Target, an Mrr domain-containing type IV restriction endonuclease from an unclassified Acidobacteriota, possibly one domain of it: MRPVREQLEHDRVIRLLQIRLKRRHDVVINIGDSQTVPVRIGPVQIFPDLVLTSSDRGHKLMGTVEVETAESVNHLEAMAQWAHLGRARAPFHLYVPAGSVDIARRLAAENGVNVAEIWSFHTIGDQTRFTLVHRAPVPEPRRAAAARRAAEPKTARAAAARRTKPAARKTIARPARAAAKKSAPRTQKGK
Starting binder, a 65-residue minibinder: MSEELIELFKKTMKFLYRSYREFEEMLKKASGEEKKEIEEILKELFSIMQNFRKRYKEYIRRLSQ

Where does this binder sit? It uses two helices. From helix 1, Phe9, Met13 and Tyr17 reach the target's helical residues Leu76, Met79, Ala80 and Ala83, while Tyr20 and Glu24 reach His84 and Arg87. From helix 2, Phe46 covers target strand residues Val44 and Ile46 along with His84; Glu39, Leu42 and Lys43 rest on the target's Pro43; and Arg53 pairs with the target's Glu77. The site is thus a nonpolar strip with charges at its edges.

All structures and binding outcomes discussed here are computed; none is measured. The working design is the one with the best predicted binding so far, beginning with the one above, and each variant is compared with it.

## Variant 1: positions 10, 13 and 46

Is the binder predicted to bind the target better with K10E/M13V/F46L? In the working design, Lys10 touches the target's His75, Met13 covers Leu76, Met79 and Ala80, and Phe46 covers Val44, Ile46 and His84.

Result: No, the prediction is far worse, and the working design stands. The modelled pose shifts. Val13 loses Ala80, Leu46 loses Ile46, and Glu10 has only a slight touch on Met79. The smaller side chains at 13 and 46 probably cover less of the nonpolar surface, though the three changes are not separated.

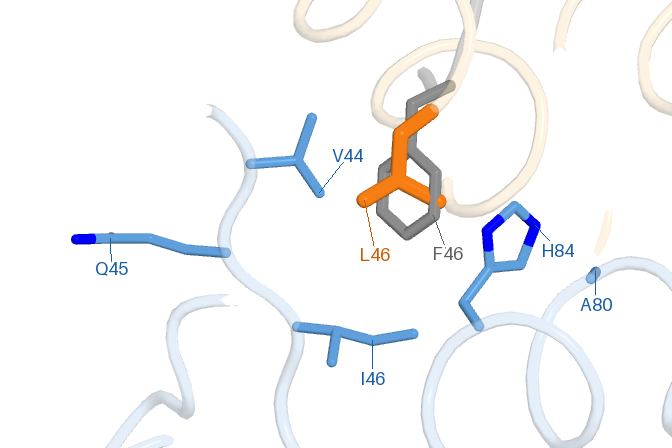
F46L in close-up, with the old side chain gray, the new one orange and target residues, including Val44, Ile46 and His84, blue. Dashes in these pictures mark polar contacts in a single prediction; the text follows the consensus of the predictions, so the two can differ.

## Variant 2: positions 19, 21 and 39

True or false: relative to the working design, S19A/R21A/E39F is predicted to favor binding. Ser19 has no steady target contact. Arg21 lies against the target's Arg87, a like charge, and Glu39 rests on Pro43.

Result: False; it is predicted to disfavor binding strongly, so nothing is carried forward. The model finds no reliable placement for this variant, which leaves no contacts to explain the drop or to divide it among the three changes.

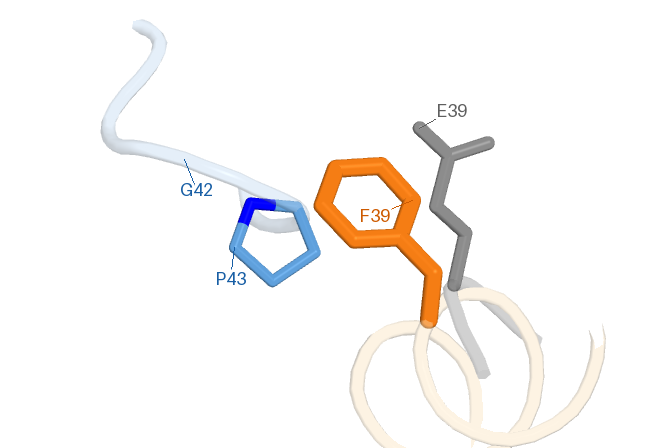
E39F in close-up, with target residues Gly42 and Pro43.

## Variant 3: positions 21 and 39

Is R21E/E39Q likely to be harmful to predicted binding? Again Arg21 starts beside the target's Arg87, and Glu39 starts on Pro43.

Result: Yes, it is predicted to be harmful, and the working design is kept. Yet Glu21 now forms a salt bridge with Arg87, and Gln39 still rests on Pro43. On paper, the charges at 21 look improved. The contacts do not explain the loss.

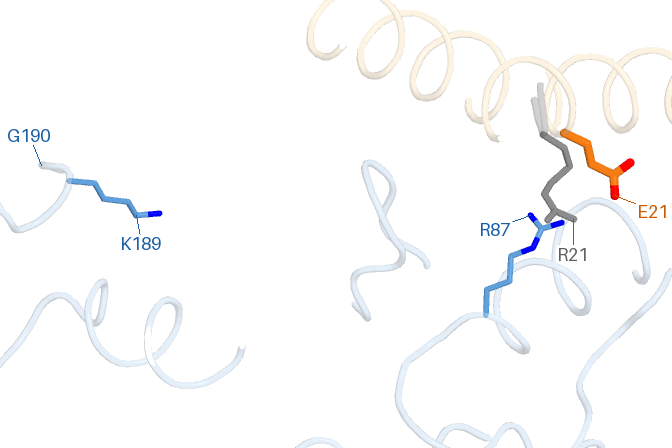
R21E in close-up, with the target's Arg87 among the residues drawn.

## Variant 4: positions 27, 53 and 58

A colleague thinks the L27F/R53V/E58V variant is predicted to bind more poorly than the working design; is that so? Leu27 and Glu58 have no steady target contact. Arg53 lies over Glu77, Ala80 and Gln81 and forms a salt bridge with Glu77.

Result: Yes, the colleague is right about the prediction: computed binding is worse, and the variant is dropped. Phe27 gains Pro43, and the binder's Arg61 pairs with Glu71, but Val53 reaches only Leu76. Lys43 and Met49 also lose their contacts with Pro43 and Ala80. The short valine probably covers too little, though its companions may contribute.

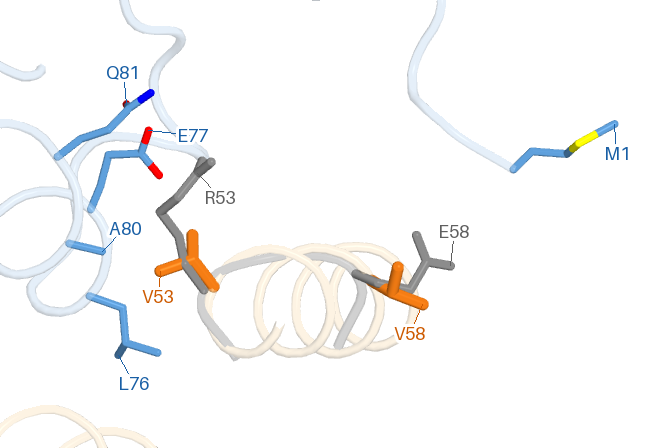
R53V and E58V in close-up, with target residues including Leu76, Glu77, Ala80 and Gln81.

## Variant 5: positions 10 and 53

Is predicted binding improved by K10Y/R53M? Lys10 touches the target's His75, and Arg53 holds its salt bridge with Glu77 while covering Ala80 and Gln81.

Result: No, binding is predicted to be worse, and the working design remains. Tyr10 touches His75 and Leu76. Met53 keeps Arg53's neighbors and adds Leu76, but cannot form the salt bridge. That is the one visible loss, and whether it accounts for the result is unclear.

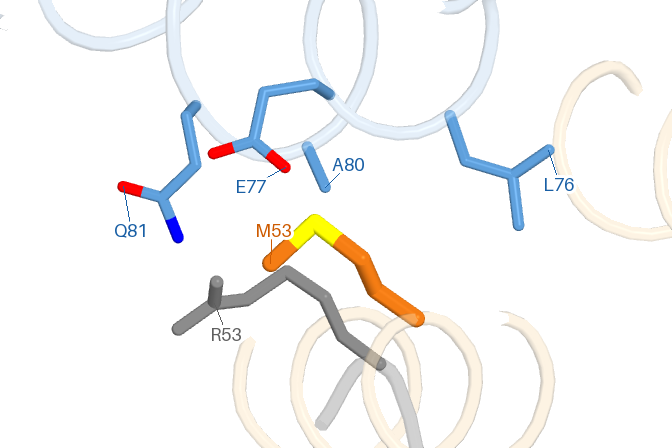
R53M in close-up, with target residues Leu76, Glu77, Ala80 and Gln81.

## Variant 6: positions 17, 42 and 46

True or false: Y17F/L42M/F46Q is predicted to favor binding. Tyr17 covers the target's Met79 and Ala83 and hydrogen-bonds to Arg87. Leu42 rests on Pro43, and Phe46 covers Val44, Ile46 and His84.

Result: False; the computed effect is strongly unfavorable, and all three changes are left behind. The binder's position can no longer be predicted with confidence. Polar Gln46 is probably a poor match for Val44 and Ile46, but the other two changes cannot be excluded.

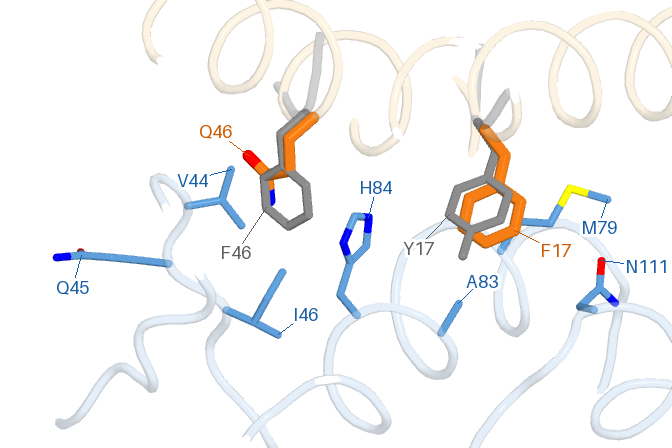
Y17F and F46Q in close-up, with target residues including Val44, Ile46, Met79, Ala83 and His84.

## Variant 7: positions 9, 20 and 42

Is F9L/Y20R/L42F likely to be harmful to predicted binding? Phe9 rests on the target's Leu76, Tyr20 on His84 and Leu42 on Pro43.

Result: Yes, very harmful according to the prediction, so the working design is unchanged. No dependable pose emerges, and the new contacts cannot be read. Losing the aromatic ring at 20, beside His84, is one plausible cause among the three changes.

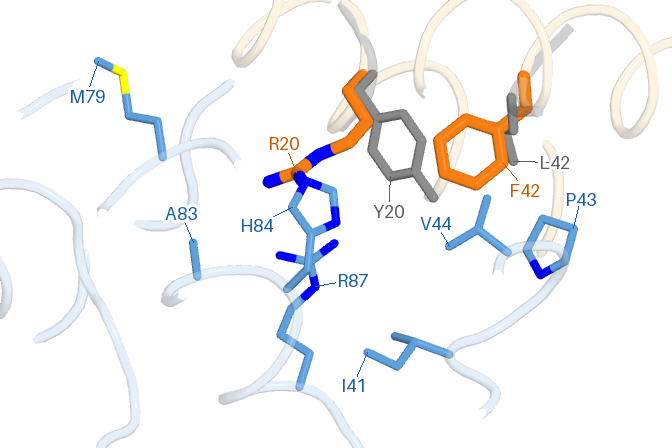
Y20R and L42F in close-up, with the variant laid onto the earlier design's pose and target residues including Pro43, His84 and Arg87.

## Variant 8: positions 17, 20 and 60

The same colleague expects Y17L/Y20K/I60Y to show poorer predicted binding than the working design. Do you agree? Tyr17 touches Met79 and Ala83 and hydrogen-bonds to Arg87, Tyr20 touches His84, and Ile60 has only a marginal contact with Glu71.

Result: Yes, agreement is warranted: binding is predicted to be far weaker, and none of the changes is kept. The model is again unsure where the binder sits. The aromatic side chains at 17 and 20 are gone, which probably hurts, but their shares cannot be separated.

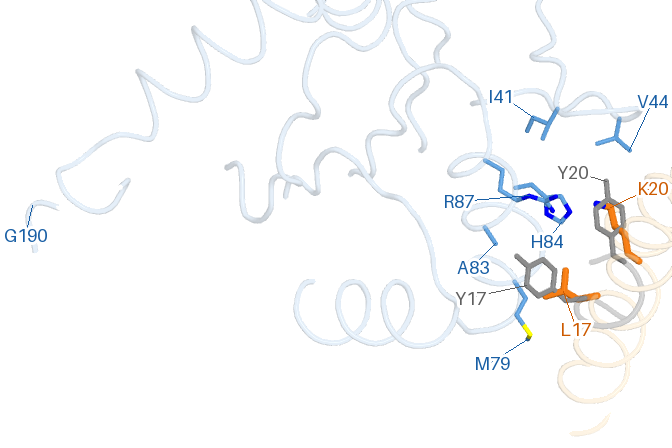
Y17L and Y20K in close-up, with target residues including Met79, Ala83, His84 and Arg87.

## Variant 9: positions 9 and 46

Does F9L/F46K improve predicted binding? Phe9 covers the target's Leu76, and Phe46 covers Val44, Ile46 and His84.

Result: No, it is predicted to be far worse, and the working design holds. The pose is too uncertain to give contacts. A charged lysine at 46 probably suits the nonpolar Val44 and Ile46 badly, although F9L could share the blame.

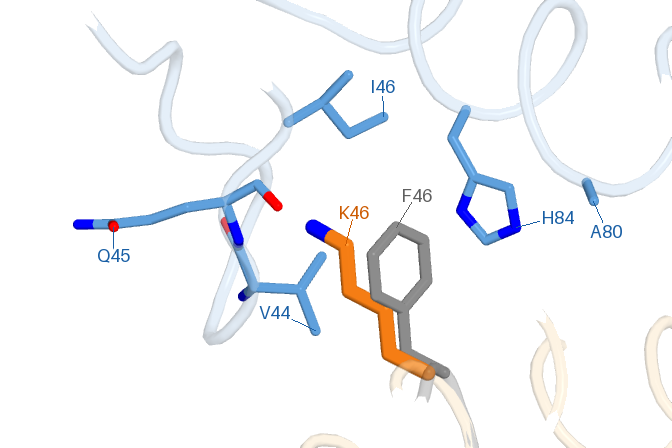
F46K in close-up, with the variant laid onto the earlier design's pose and target residues including Val44, Ile46 and His84.

## Variant 10: positions 19, 42 and 46

True or false: S19A/L42M/F46A is predicted to favor binding. Ser19 makes no steady contact, Leu42 rests on the target's Pro43, and Phe46 covers Val44, Ile46 and His84.

Result: False; a large loss is predicted, and the working design stays as it is. No trustworthy placement is found. Ala46 is much smaller than phenylalanine and probably leaves the strand surface poorly covered, but this variant does not isolate it.

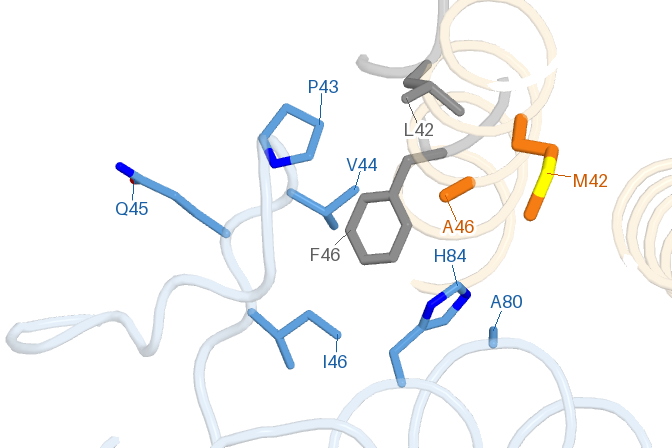
L42M and F46A in close-up, with target residues including Pro43, Val44, Ile46 and His84.

## Variant 11: positions 46, 58 and 60

Is F46L/E58Q/I60M likely to be harmful to predicted binding? Phe46 has the contacts just described, Glu58 has none that are steady, and Ile60 only grazes the target's Glu71.

Result: Yes, strongly so by prediction, and nothing is carried forward. The model does not commit to a pose. Since 58 and 60 contribute little contact beforehand, the smaller, non-aromatic Leu46 is the likelier cause, though this remains an inference.

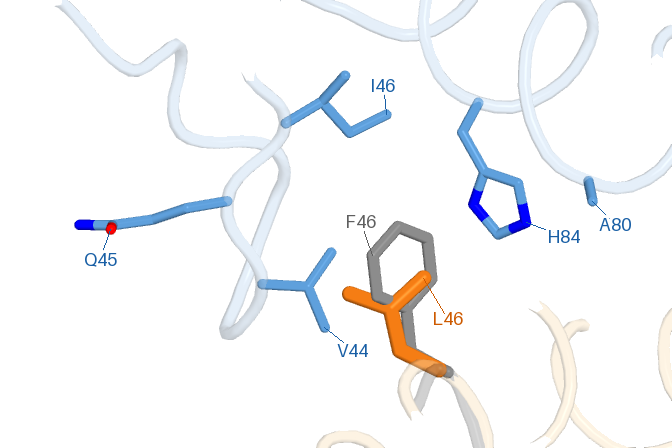
F46L in close-up, with the variant laid onto the earlier design's pose and target residues including Val44, Ile46 and His84.

## Variant 12: positions 17 and 53

Is our colleague right that Y17S/R53L is predicted to bind more poorly than the working design? Tyr17 covers Met79 and Ala83 and hydrogen-bonds to Arg87. Arg53 covers Glu77, Ala80 and Gln81, with a salt bridge to Glu77.

Result: No, it is predicted to bind better, and both changes enter the working design. Ser17 has only a light contact with Met79, while Leu53 covers Leu76, Glu77 and Ala80. Nonpolar leucine probably suits Leu76 and Ala80, but valine and methionine at 53 came with losses, so the gain is only partly explained, and the pair is not separated.

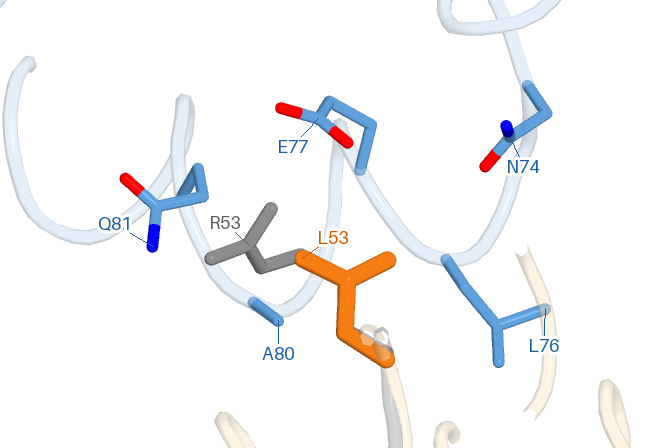
R53L in close-up, with target residues including Leu76, Glu77, Ala80 and Gln81.

## Variant 13: positions 21, 42 and 56

Is R21W/L42V/Y56N predicted to bind better than this new working design? Arg21 sits near the like-charged Arg87, Leu42 rests on Pro43, and Tyr56 touches Asn74 and Leu76.

Result: No, about the same by prediction, so the changes are not adopted. Trp21 covers Ala83, His84 and Arg87, Val42 keeps Pro43, and Asn56 keeps only Leu76. Leu27 gains Pro43, but Phe9 and Glu39 lose their contacts with Leu76 and Pro43. Gains and losses probably offset each other.

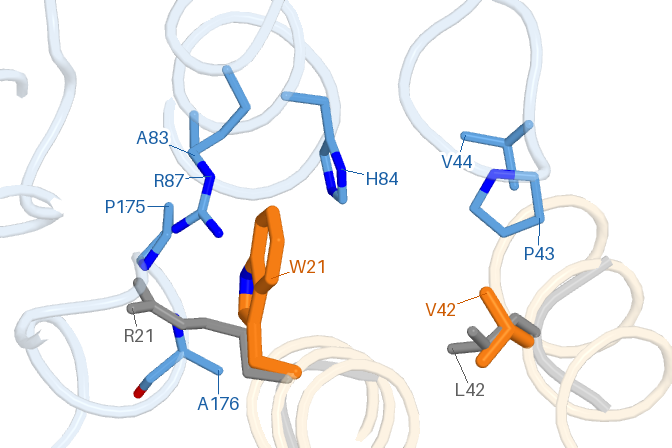
R21W and L42V in close-up, with the old binder laid onto the new pose and target residues including Pro43, Ala83, His84 and Arg87.

## Variant 14: positions 10, 43 and 49

True or false: K10E/K43R/M49Q is predicted to favor binding. Lys10 touches the target's His75, Lys43 rests on Pro43, and Met49 lies loosely near Met79, Ala80 and His84.

Result: True, as a prediction, and all three changes join the working design. Glu10 keeps His75. Arg43 still rests on Pro43 and its side chain adds a hydrogen bond to that residue's backbone, while Gln49 hydrogen-bonds to His84. These added polar contacts probably help, but no single change can claim the gain.

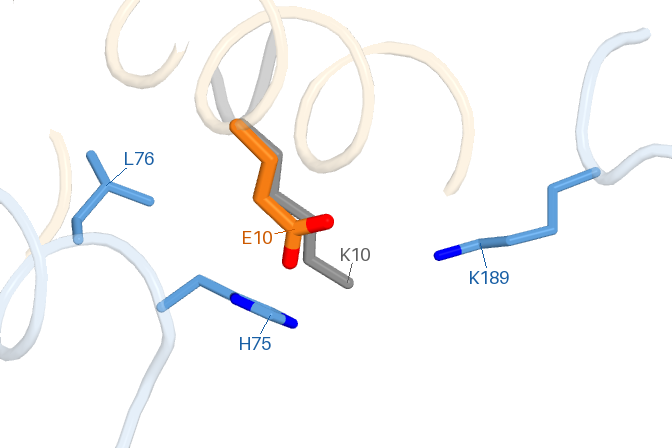
K10E in close-up, with target residues His75, Leu76 and Lys189.

## Variant 15: positions 14, 50 and 57

Is K14A/Q50R/K57A likely to be harmful to predicted binding? Lys14 covers the target's Met79, Gln50 hydrogen-bonds to the backbone of Ala80 and to Gln81, and Lys57 forms a salt bridge with Glu77.

Result: Yes, it is predicted to be harmful, and the working design is retained. Ala14 has little left of the Met79 contact, and Arg50 and Ala57 have no steady contacts. Losing the hydrogen bonds and the salt bridge together probably costs binding, in shares unknown.

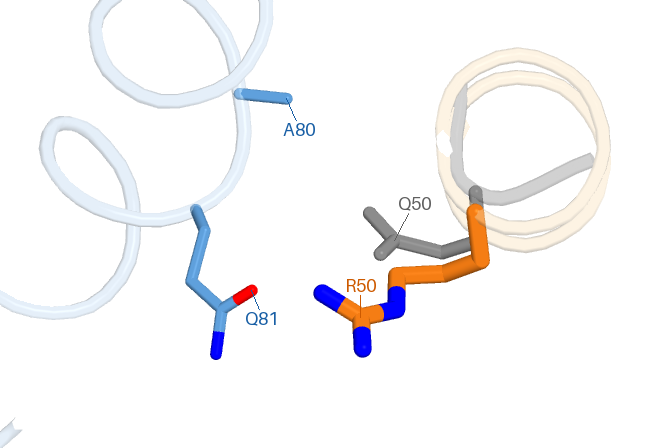
Q50R in close-up, with target residues Ala80 and Gln81.

## Variant 16: positions 47 and 56

Would you side with the colleague who thinks S47N/Y56F is predicted to bind more poorly? Ser47 has no steady contact, and Tyr56 touches the target's Asn74 and Leu76.

Result: No, binding is predicted to be comparable, and the working design is not replaced. Asn47 still contacts nothing steadily, and Phe56 keeps both of tyrosine's neighbors, though Ser17 loses Met79. The aromatic ring probably matters more here than the hydroxyl.

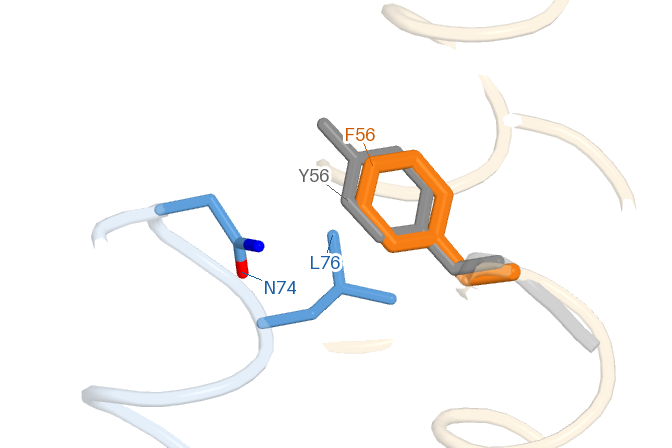
Y56F in close-up, with target residues Asn74 and Leu76.

## Variant 17: positions 4, 53 and 60

Is E4L/L53R/I60L predicted to bind better? Glu4 has no steady contact, Leu53 covers the target's Leu76, Glu77 and Ala80, and Ile60 rests on Glu71.

Result: No, about the same by prediction, and the changes are not taken up. Arg53 regains its salt bridge with Glu77 but gives up Leu76, and Gln50 loses its hydrogen bond to Gln81. Leu60 keeps Glu71, and Leu4 adds nothing steady. The exchange at 53 probably comes out roughly even.

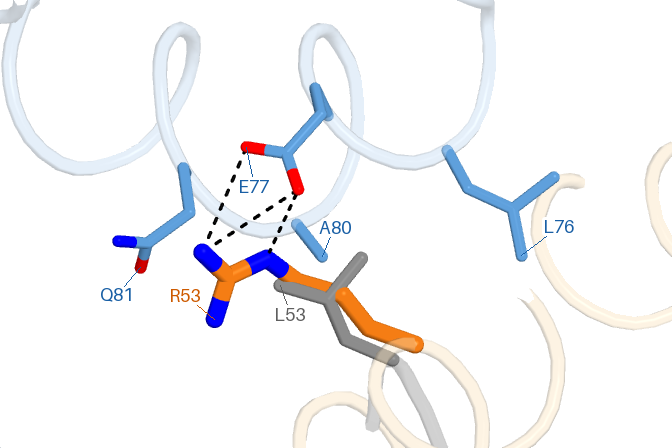
L53R in close-up, with target residues Leu76, Glu77, Ala80 and Gln81.

## What this target wants

The overall best is the variant 14 design, which differs from the start by K10E/Y17S/K43R/M49Q/R53L and is predicted to bind better than it: MSEELIELFEKTMKFLSRSYREFEEMLKKASGEEKKEIEEILRELFSIQQNFLKRYKEYIRRLSQ

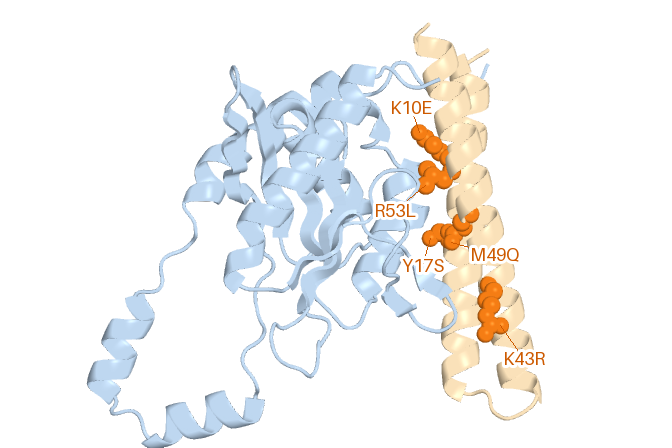
The whole final complex, with the target pale blue, the binder pale orange and the side chains that differ from the start shown as orange spheres.

So what do the predictions favor? First, a large aromatic at binder position 46, against the target's Val44, Ile46 and His84. Leucine, glutamine, lysine and alanine all coincide with large predicted losses there, though always alongside other changes. Keeping Tyr20 against His84 and Phe9 against Leu76 is also the safer choice, with the same doubt. At 56, an aromatic side chain suits Asn74 and Leu76, and phenylalanine does about as well as tyrosine.

Position 53 tolerates either leucine, over Leu76 and Ala80, or arginine, paired with Glu77. Valine and methionine appear only in variants predicted to be weaker. Position 17 resists a simple rule: serine belongs to a better-predicted design, while phenylalanine and leucine appear in much worse ones. At 42, leucine or valine can rest on Pro43.

Around this nonpolar center, the predictions favor polar partners: Arg43 for the backbone of Pro43, Gln49 for His84, Gln50 for Ala80's backbone and Gln81, and Lys57 for Glu77. Glu10 is compatible with His75 in the best design. What should be avoided is shrinking or charging position 46, or stripping out 14, 50 and 57 together. And a new salt bridge is no guarantee, as Glu21 beside Arg87 shows.